Engineer: The target is a gamma-glutamylcyclotransferase AIG2-like domain-containing protein, with this sequence: MPTYAAYGSNMHPEQMAERAPHSPMSGTGWLNGWRLTFAGGDIGWEGSLATVAEDRESPASRVFVVLYDVTDEDERTLDRWEGSELGIHRKIRARVDTADGPVLAWLYVMDAFEGGLPSARYLGVMAEAAEIAGAPAGYVQDLRLRESRNVGPGSGEL

The starting design is a 75-residue minibinder: MTKEEILEILRRFGKGELSFEELKEEVRKIEDEEVRDDLLKLVEFFEENAGPSDMEYVTNILKAFVVIWFRRNSQ

This is the structural model for those sequences.
Amino acid sequence: MPTYAAYGSNMHPEQMAERAPHSPMSGTGWLNGWRLTFAGGDIGWEGSLATVAEDRESPASRVFVVLYDVTDEDERTLDRWEGSELGIHRKIRARVDTADGPVLAWLYVMDAFEGGLPSARYLGVMAEAAEIAGAPAGYVQDLRLRESRNVGPGSGEL
Amino acid sequence: MTKEEILEILRRFGKGELSFEELKEEVRKIEDEEVRDDLLKLVEFFEENAGPSDMEYVTNILKAFVVIWFRRNSQ
Repeated sequence: MPTYAAYGSNMHPEQMAERAPHSPMSGTGWLNGWRLTFAGGDIGWEGSLATVAEDRESPASRVFVVLYDVTDEDERTLDRWEGSELGIHRKIRARVDTADGPVLAWLYVMDAFEGGLPSARYLGVMAEAAEIAGAPAGYVQDLRLRESRNVGPGSGEL
Repeated sequence: MTKEEILEILRRFGKGELSFEELKEEVRKIEDEEVRDDLLKLVEFFEENAGPSDMEYVTNILKAFVVIWFRRNSQ
């Protein structure tokens, strides 16, 4: 089974179990030399979607990931969630550094439209998922403290 | 139907003002067969698989599709 690296809301075990029920978590690790960012800049009030980009200028940058051993059927389901056949997310392979050595994993990226801010709700979901998966407390806190999108008085209600 | 009109429909959907069925009715009005058919397939997938907690993500994915398609096919 190919290994999938989740860095967004799919780190949450309940969400992943709903979307990919036959694909168990196999561990956690780091995309060293990568940075967590957001893309889809002008896609609306719900905020930008999480993505990752290589950070060749800041070698200490890293992104926490949860690893899953994904069945072929569950990969097809995840591909539909991410819209990869429609070009919304693209699938890449990257080396994930784990406690048991490096693992080659695939992940979804949206490398168009870098920019924009996530909603506070979305950051909260990512932070909770990372926390449940055992990410360091500092990483979780940094997610919660990231700048988020607000749009004037009553912004969540437009 | 323009990009802005489609994005407005998606905004209403994301706020809970349209059901999935009402969204599909609006998507069927899109003149370009390629964008209409692809968007409809994606909406139908989310209708079958998404729950209430997924709706912000679903809305963002649908908007991203529209933005990407129109950028690829510049007006």

Where do they meet?

Analyst: All structures and binding outcomes here come from a prediction model, not from laboratory measurement. The binder's third helix lies against the target's helical residues Arg80, Trp81 and Leu86. Its fourth helix runs from target Arg19 and Arg121, across the strand residue Leu49, to loops bearing Ile43, Glu46, Ile88 and Phe113.

Engineer: What does Tyr57Trp do in the fourth helix?

Analyst: The mutant is expected to be a stronger binder, and it becomes the parent sequence. Tyrosine touches target Leu49 and Trp81 and hydrogen-bonds to Glu82 and the Trp81 backbone. Tryptophan gives up the bond to Glu82 but keeps the rest, resting against Glu82 and reaching His89. Its larger ring probably fills this space more fully.

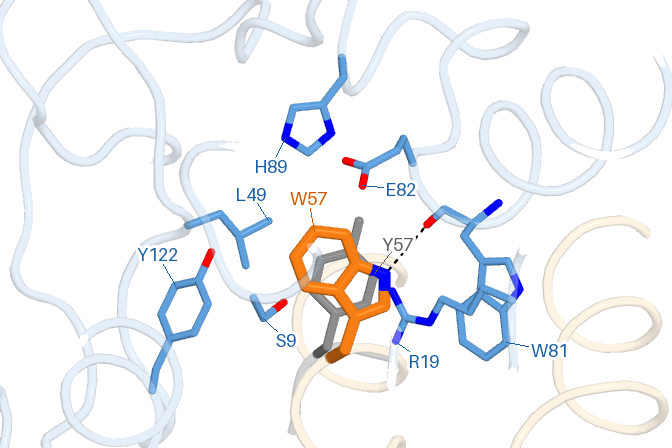
Tyr57Trp near target Leu49, Trp81, Glu82 and His89, with the old side chain gray, the new one orange and target residues blue. Dashes in these pictures mark polar contacts in a single prediction; the description keeps to bonds found in a majority of the models.

Engineer: And Asp54Leu, earlier in that helix?

Analyst: It is expected to be a weaker binder than the parent sequence. Aspartate touches target Trp81 and forms a salt bridge with Arg19. Leucine touches both, plus Gln15 and Glu18, but cannot pair with a charge. In such polar surroundings, the salt bridge seems worth more than added contact.

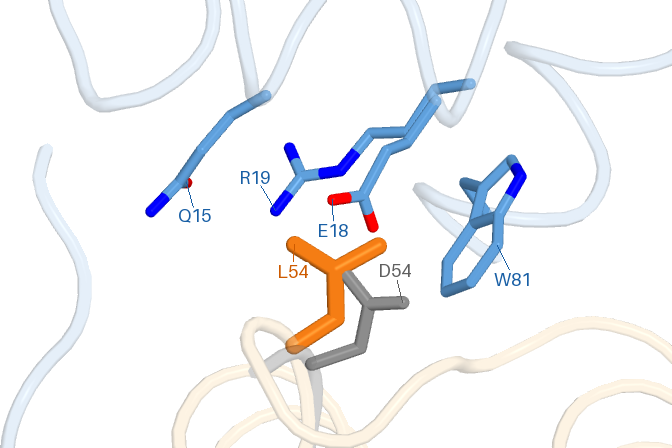
Asp54Leu with target Gln15, Glu18, Arg19 and Trp81.

Engineer: How about Leu10Lys, in the first helix?

Analyst: A far weaker binder is expected. Leucine only grazes target Trp45, and lysine makes no lasting contact, so the interface hardly explains the drop. Leu10 may help hold the binder's helices together, a job that would suit a charged side chain poorly.

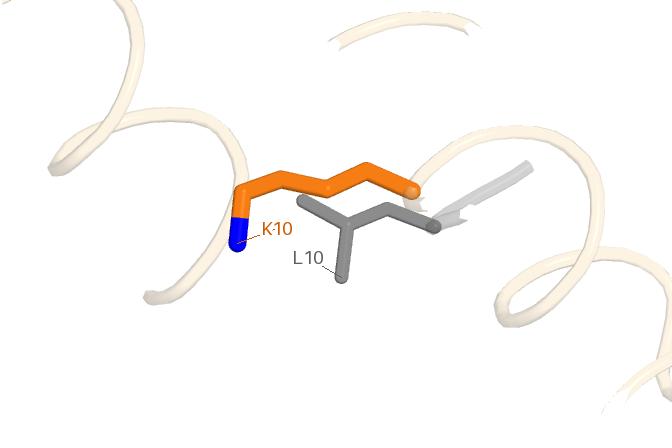
Leu10Lys, with no target residue near enough to draw.

Engineer: What comes of Ala50Arg/Ile68Leu/Arg71Tyr, spanning a loop and the fourth helix?

Analyst: Predicted binding stays about level, so the parent sequence stands. In the loop, Ala50 rests on target Trp81, which arginine only brushes. Leu68 keeps target Ile88 and trades Ala112 for Phe113, while Tyr71 meets Phe113 as arginine does. Each mutation could be harmless, or their effects could cancel.

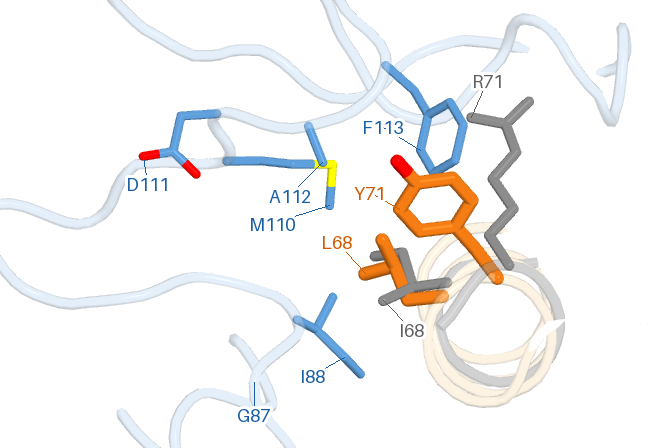
Ile68Leu and Arg71Tyr near target Ile88, Met110, Ala112 and Phe113.

Engineer: What about Arg11Tyr/Phe45Met/Val58Met, in the first, third and fourth helices?

Analyst: This mutant is expected to bind more weakly. Tyr11 stays against target Trp45, and Met58 loses valine's faint touch on Trp81. Binder Phe45 contacts both Arg80 and Trp81, whereas methionine keeps only Arg80. Reduced cover of Trp81 is a plausible cause, though no single mutation can be blamed.

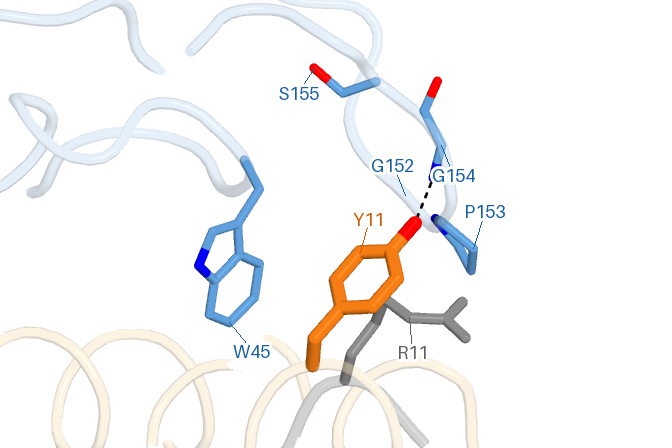
Arg11Tyr beside target Trp45 and the stretch from Gly152 to Ser155.

Engineer: What happens with Phe45Ala alone?

Analyst: The expectation is a weaker binder. Alanine is too short to keep hold of target Arg80 or Trp81. A salt bridge appears between binder Lys41 and target Glu85, but apparently does not make up for the missing ring.

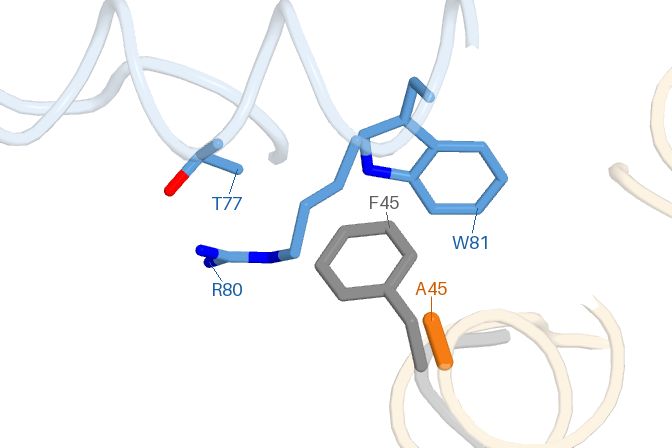
Phe45Ala facing target Thr77, Arg80 and Trp81.

Engineer: And Phe45Leu?

Analyst: That too is expected to be a weaker binder. Leucine retains target Arg80 but loses Trp81. Being hydrophobic seems insufficient here, and phenylalanine's broad, flat ring probably helps it span both residues.

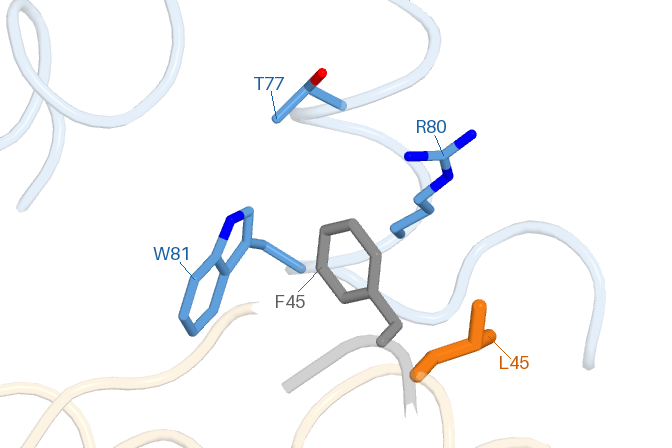
Phe45Leu alongside target Thr77, Arg80 and Trp81.

Engineer: How does Arg71Leu fare, toward the end of the fourth helix?

Analyst: It is expected to bind about as well as the parent sequence. Both side chains lie against target Phe113, which suggests that this contact does not need arginine's charge.

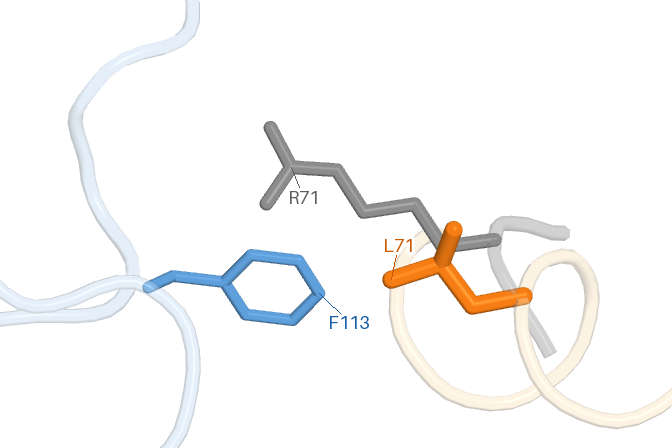
Arg71Leu next to target Phe113.

Engineer: What does Ile61Met/Phe65Leu/Val67Arg do, all in that helix?

Analyst: A stronger binder is expected, and this mutant is the new parent sequence, with Trp57 retained. Met61 keeps isoleucine's contacts with target Leu49, Glu82 and Ile88 and extends to His89. Leu65 covers Leu86 and Ile88 as phenylalanine does. Where Val67 meets only Ile43, arginine adds Gly41, Phe113 and a salt bridge with Glu46. The longer reach at 61 and 67 may help, but this mutant cannot separate the effects.

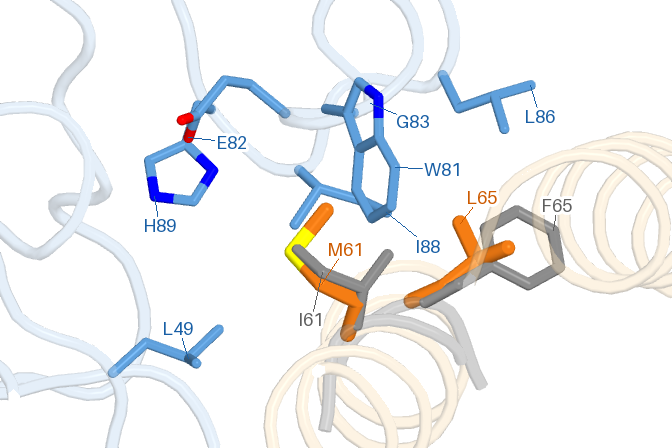
Ile61Met and Phe65Leu among target Leu49, Glu82, Leu86, Ile88 and His89.

Engineer: What if that methionine changes, in Met61Tyr?

Analyst: The mutant is expected to be a much weaker binder. Tyrosine leaves target Leu49, Glu82 and His89, keeps Ile88, and meets Trp45, Trp81, Gly83 and Leu86, with a hydrogen bond to the Arg80 backbone. The binder shifts, separating its Asp38 from Leu86, Ala50 from Trp81 and Asn60 from Leu49. The rigid ring probably cannot fit where methionine does.

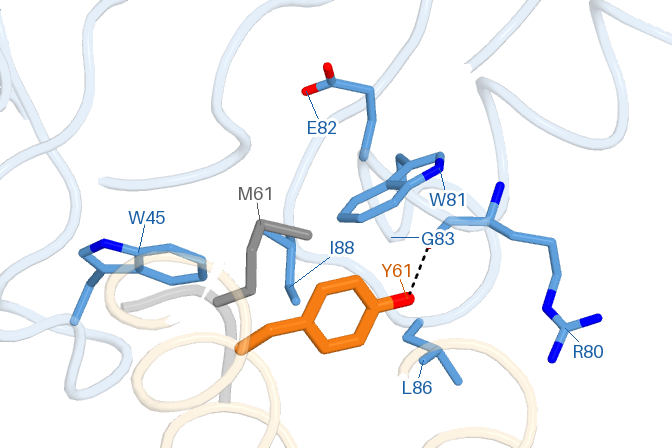
Met61Tyr with target Trp45, Arg80, Trp81, Gly83, Leu86 and Ile88.

Engineer: And Leu65Phe, restoring the starting residue?

Analyst: Little change in binding is expected, so Leu65 stays. Either side chain covers target Leu86 and Ile88. The earlier gain therefore probably comes from Met61, Arg67 or both. Arg67's salt bridge with target Glu46 also disappears here, without evident cost.

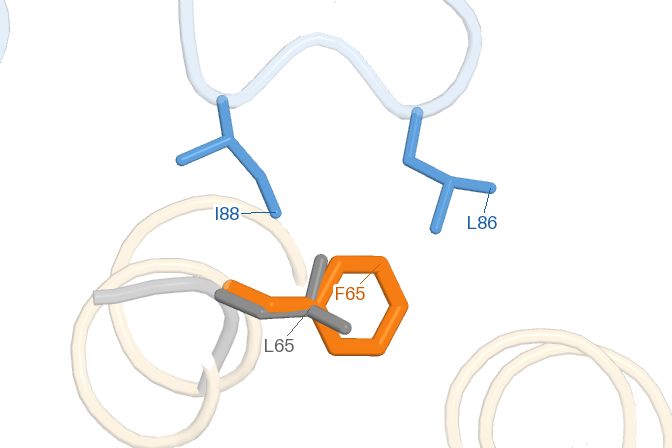
Leu65Phe against target Leu86 and Ile88.

Engineer: What does Arg11Lys do in the first helix?

Analyst: It is expected to be a comparable binder. Lysine, also long and positive, lies against target Trp45 as arginine does. Binder Lys63 and Arg67 lose their hold on target Glu46, which suggests that those contacts are dispensable.

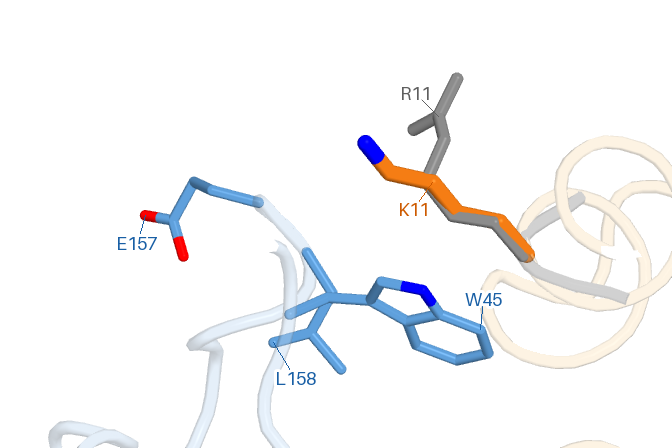
Arg11Lys near target Trp45, Glu157 and Leu158.

Engineer: How does Arg71Leu behave in the current parent sequence?

Analyst: Predicted strength is again essentially unchanged. Leucine keeps the contact with target Phe113, and the bridge from binder Arg67 to Glu46 drops out. This position seems tolerant in both backgrounds.

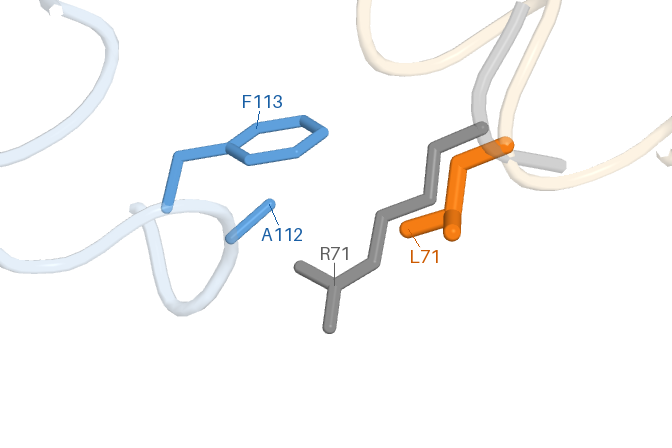
Arg71Leu beside target Ala112 and Phe113.

Engineer: What about Arg11Leu/Phe45Gln/Ile68Met?

Analyst: These together are expected to give a weaker binder. Leu11 loses target Trp45, and Gln45 holds Arg80 but not Trp81. Met68 keeps Ile88 and Phe113 while exchanging Ala112 for Met110. The loss of Trp81 echoes the single mutations at binder position 45, although the other changes may contribute.

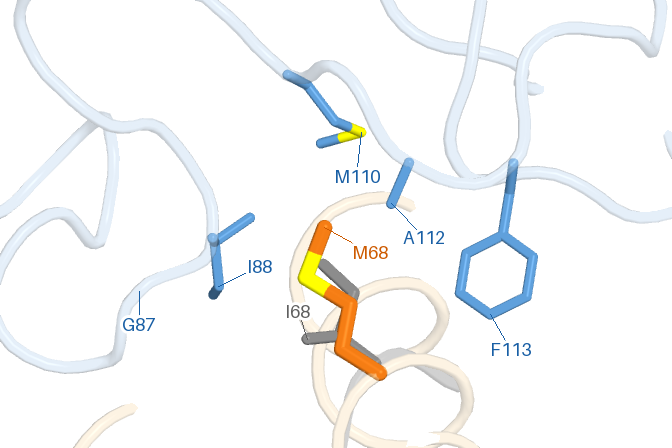
Ile68Met among target Ile88, Met110, Ala112 and Phe113.

Engineer: And Lys63Met, in the fourth helix?

Analyst: The mutant is expected to be neither stronger nor weaker to any clear degree. Lysine touches target Trp45 and Glu46, while methionine settles against nothing on the target, and Arg67's bridge is again absent. Lys63 appears to add little.

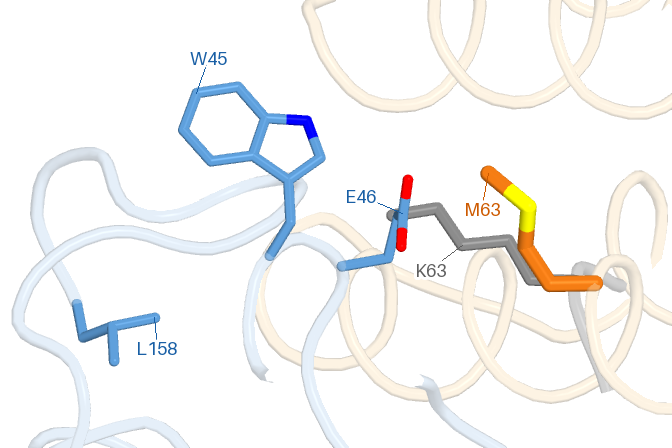
Lys63Met near target Trp45, Glu46 and Leu158.

Engineer: What is the effect of Phe45Tyr/Glu56Asp/Arg71Gln?

Analyst: It is expected to be a far weaker binder, so the parent sequence is kept. Yet Tyr45 still meets target Arg80 and Trp81, and Gln71 still meets Phe113. Asp56, like glutamate, hydrogen-bonds to Ser119 and forms a salt bridge with Arg121. Elsewhere, binder Ile68 loses Ile88 and Arg67 loses its bridge. The shorter acid or the added hydroxyl might strain the fit, but the contacts do not identify a cause.

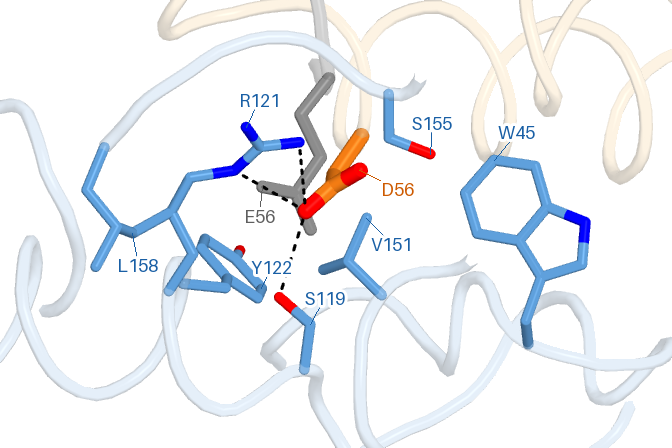
Glu56Asp near target Ser119, Arg121 and Tyr122.

Engineer: Which design comes out best overall?

Analyst: The one carrying Tyr57Trp/Ile61Met/Phe65Leu/Val67Arg. It is expected to be a stronger binder than the start, and its interface is predicted with confidence. Its sequence is: MTKEEILEILRRFGKGELSFEELKEEVRKIEDEEVRDDLLKLVEFFEENAGPSDMEWVTNMLKALVRIWFRRNSQ

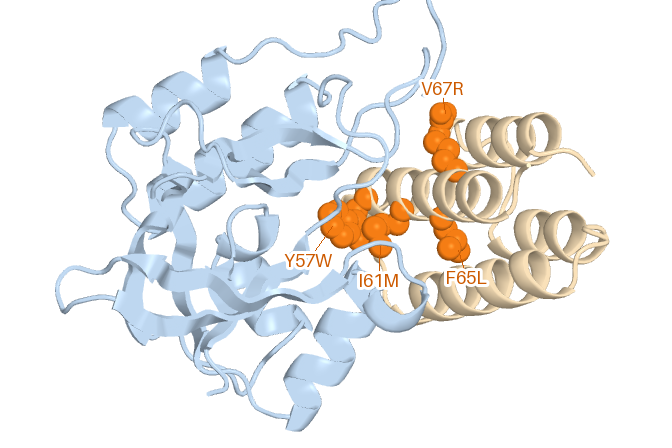
The final complex, with the target pale blue, the binder pale orange and side chains that differ from the start as orange spheres.

Engineer: So what does this target want from a binder?

Analyst: The predictions favor a well-fitted hydrophobic center over the target's Leu49, Trp81 and Ile88. On the binder, that means phenylalanine at 45 spanning Arg80 and Trp81, tryptophan at 57 reaching His89, and a flexible methionine at 61. Either leucine or phenylalanine at 65 covers Leu86 and Ile88.

Around that center, they favor aspartate at 54 paired with target Arg19. Glutamate at 56, facing Arg121, is prudent to keep, though it is never changed alone. Arginine at 67 may help through its reach toward Gly41 and Phe113, since its salt bridge with Glu46 appears optional. Binder positions 63 and 71 look more forgiving, and 11 accepts lysine.

The predictions argue against smaller, nonaromatic side chains at 45, tyrosine at 61, leucine in place of the acid at 54, and lysine at 10, even though that position scarcely meets the target.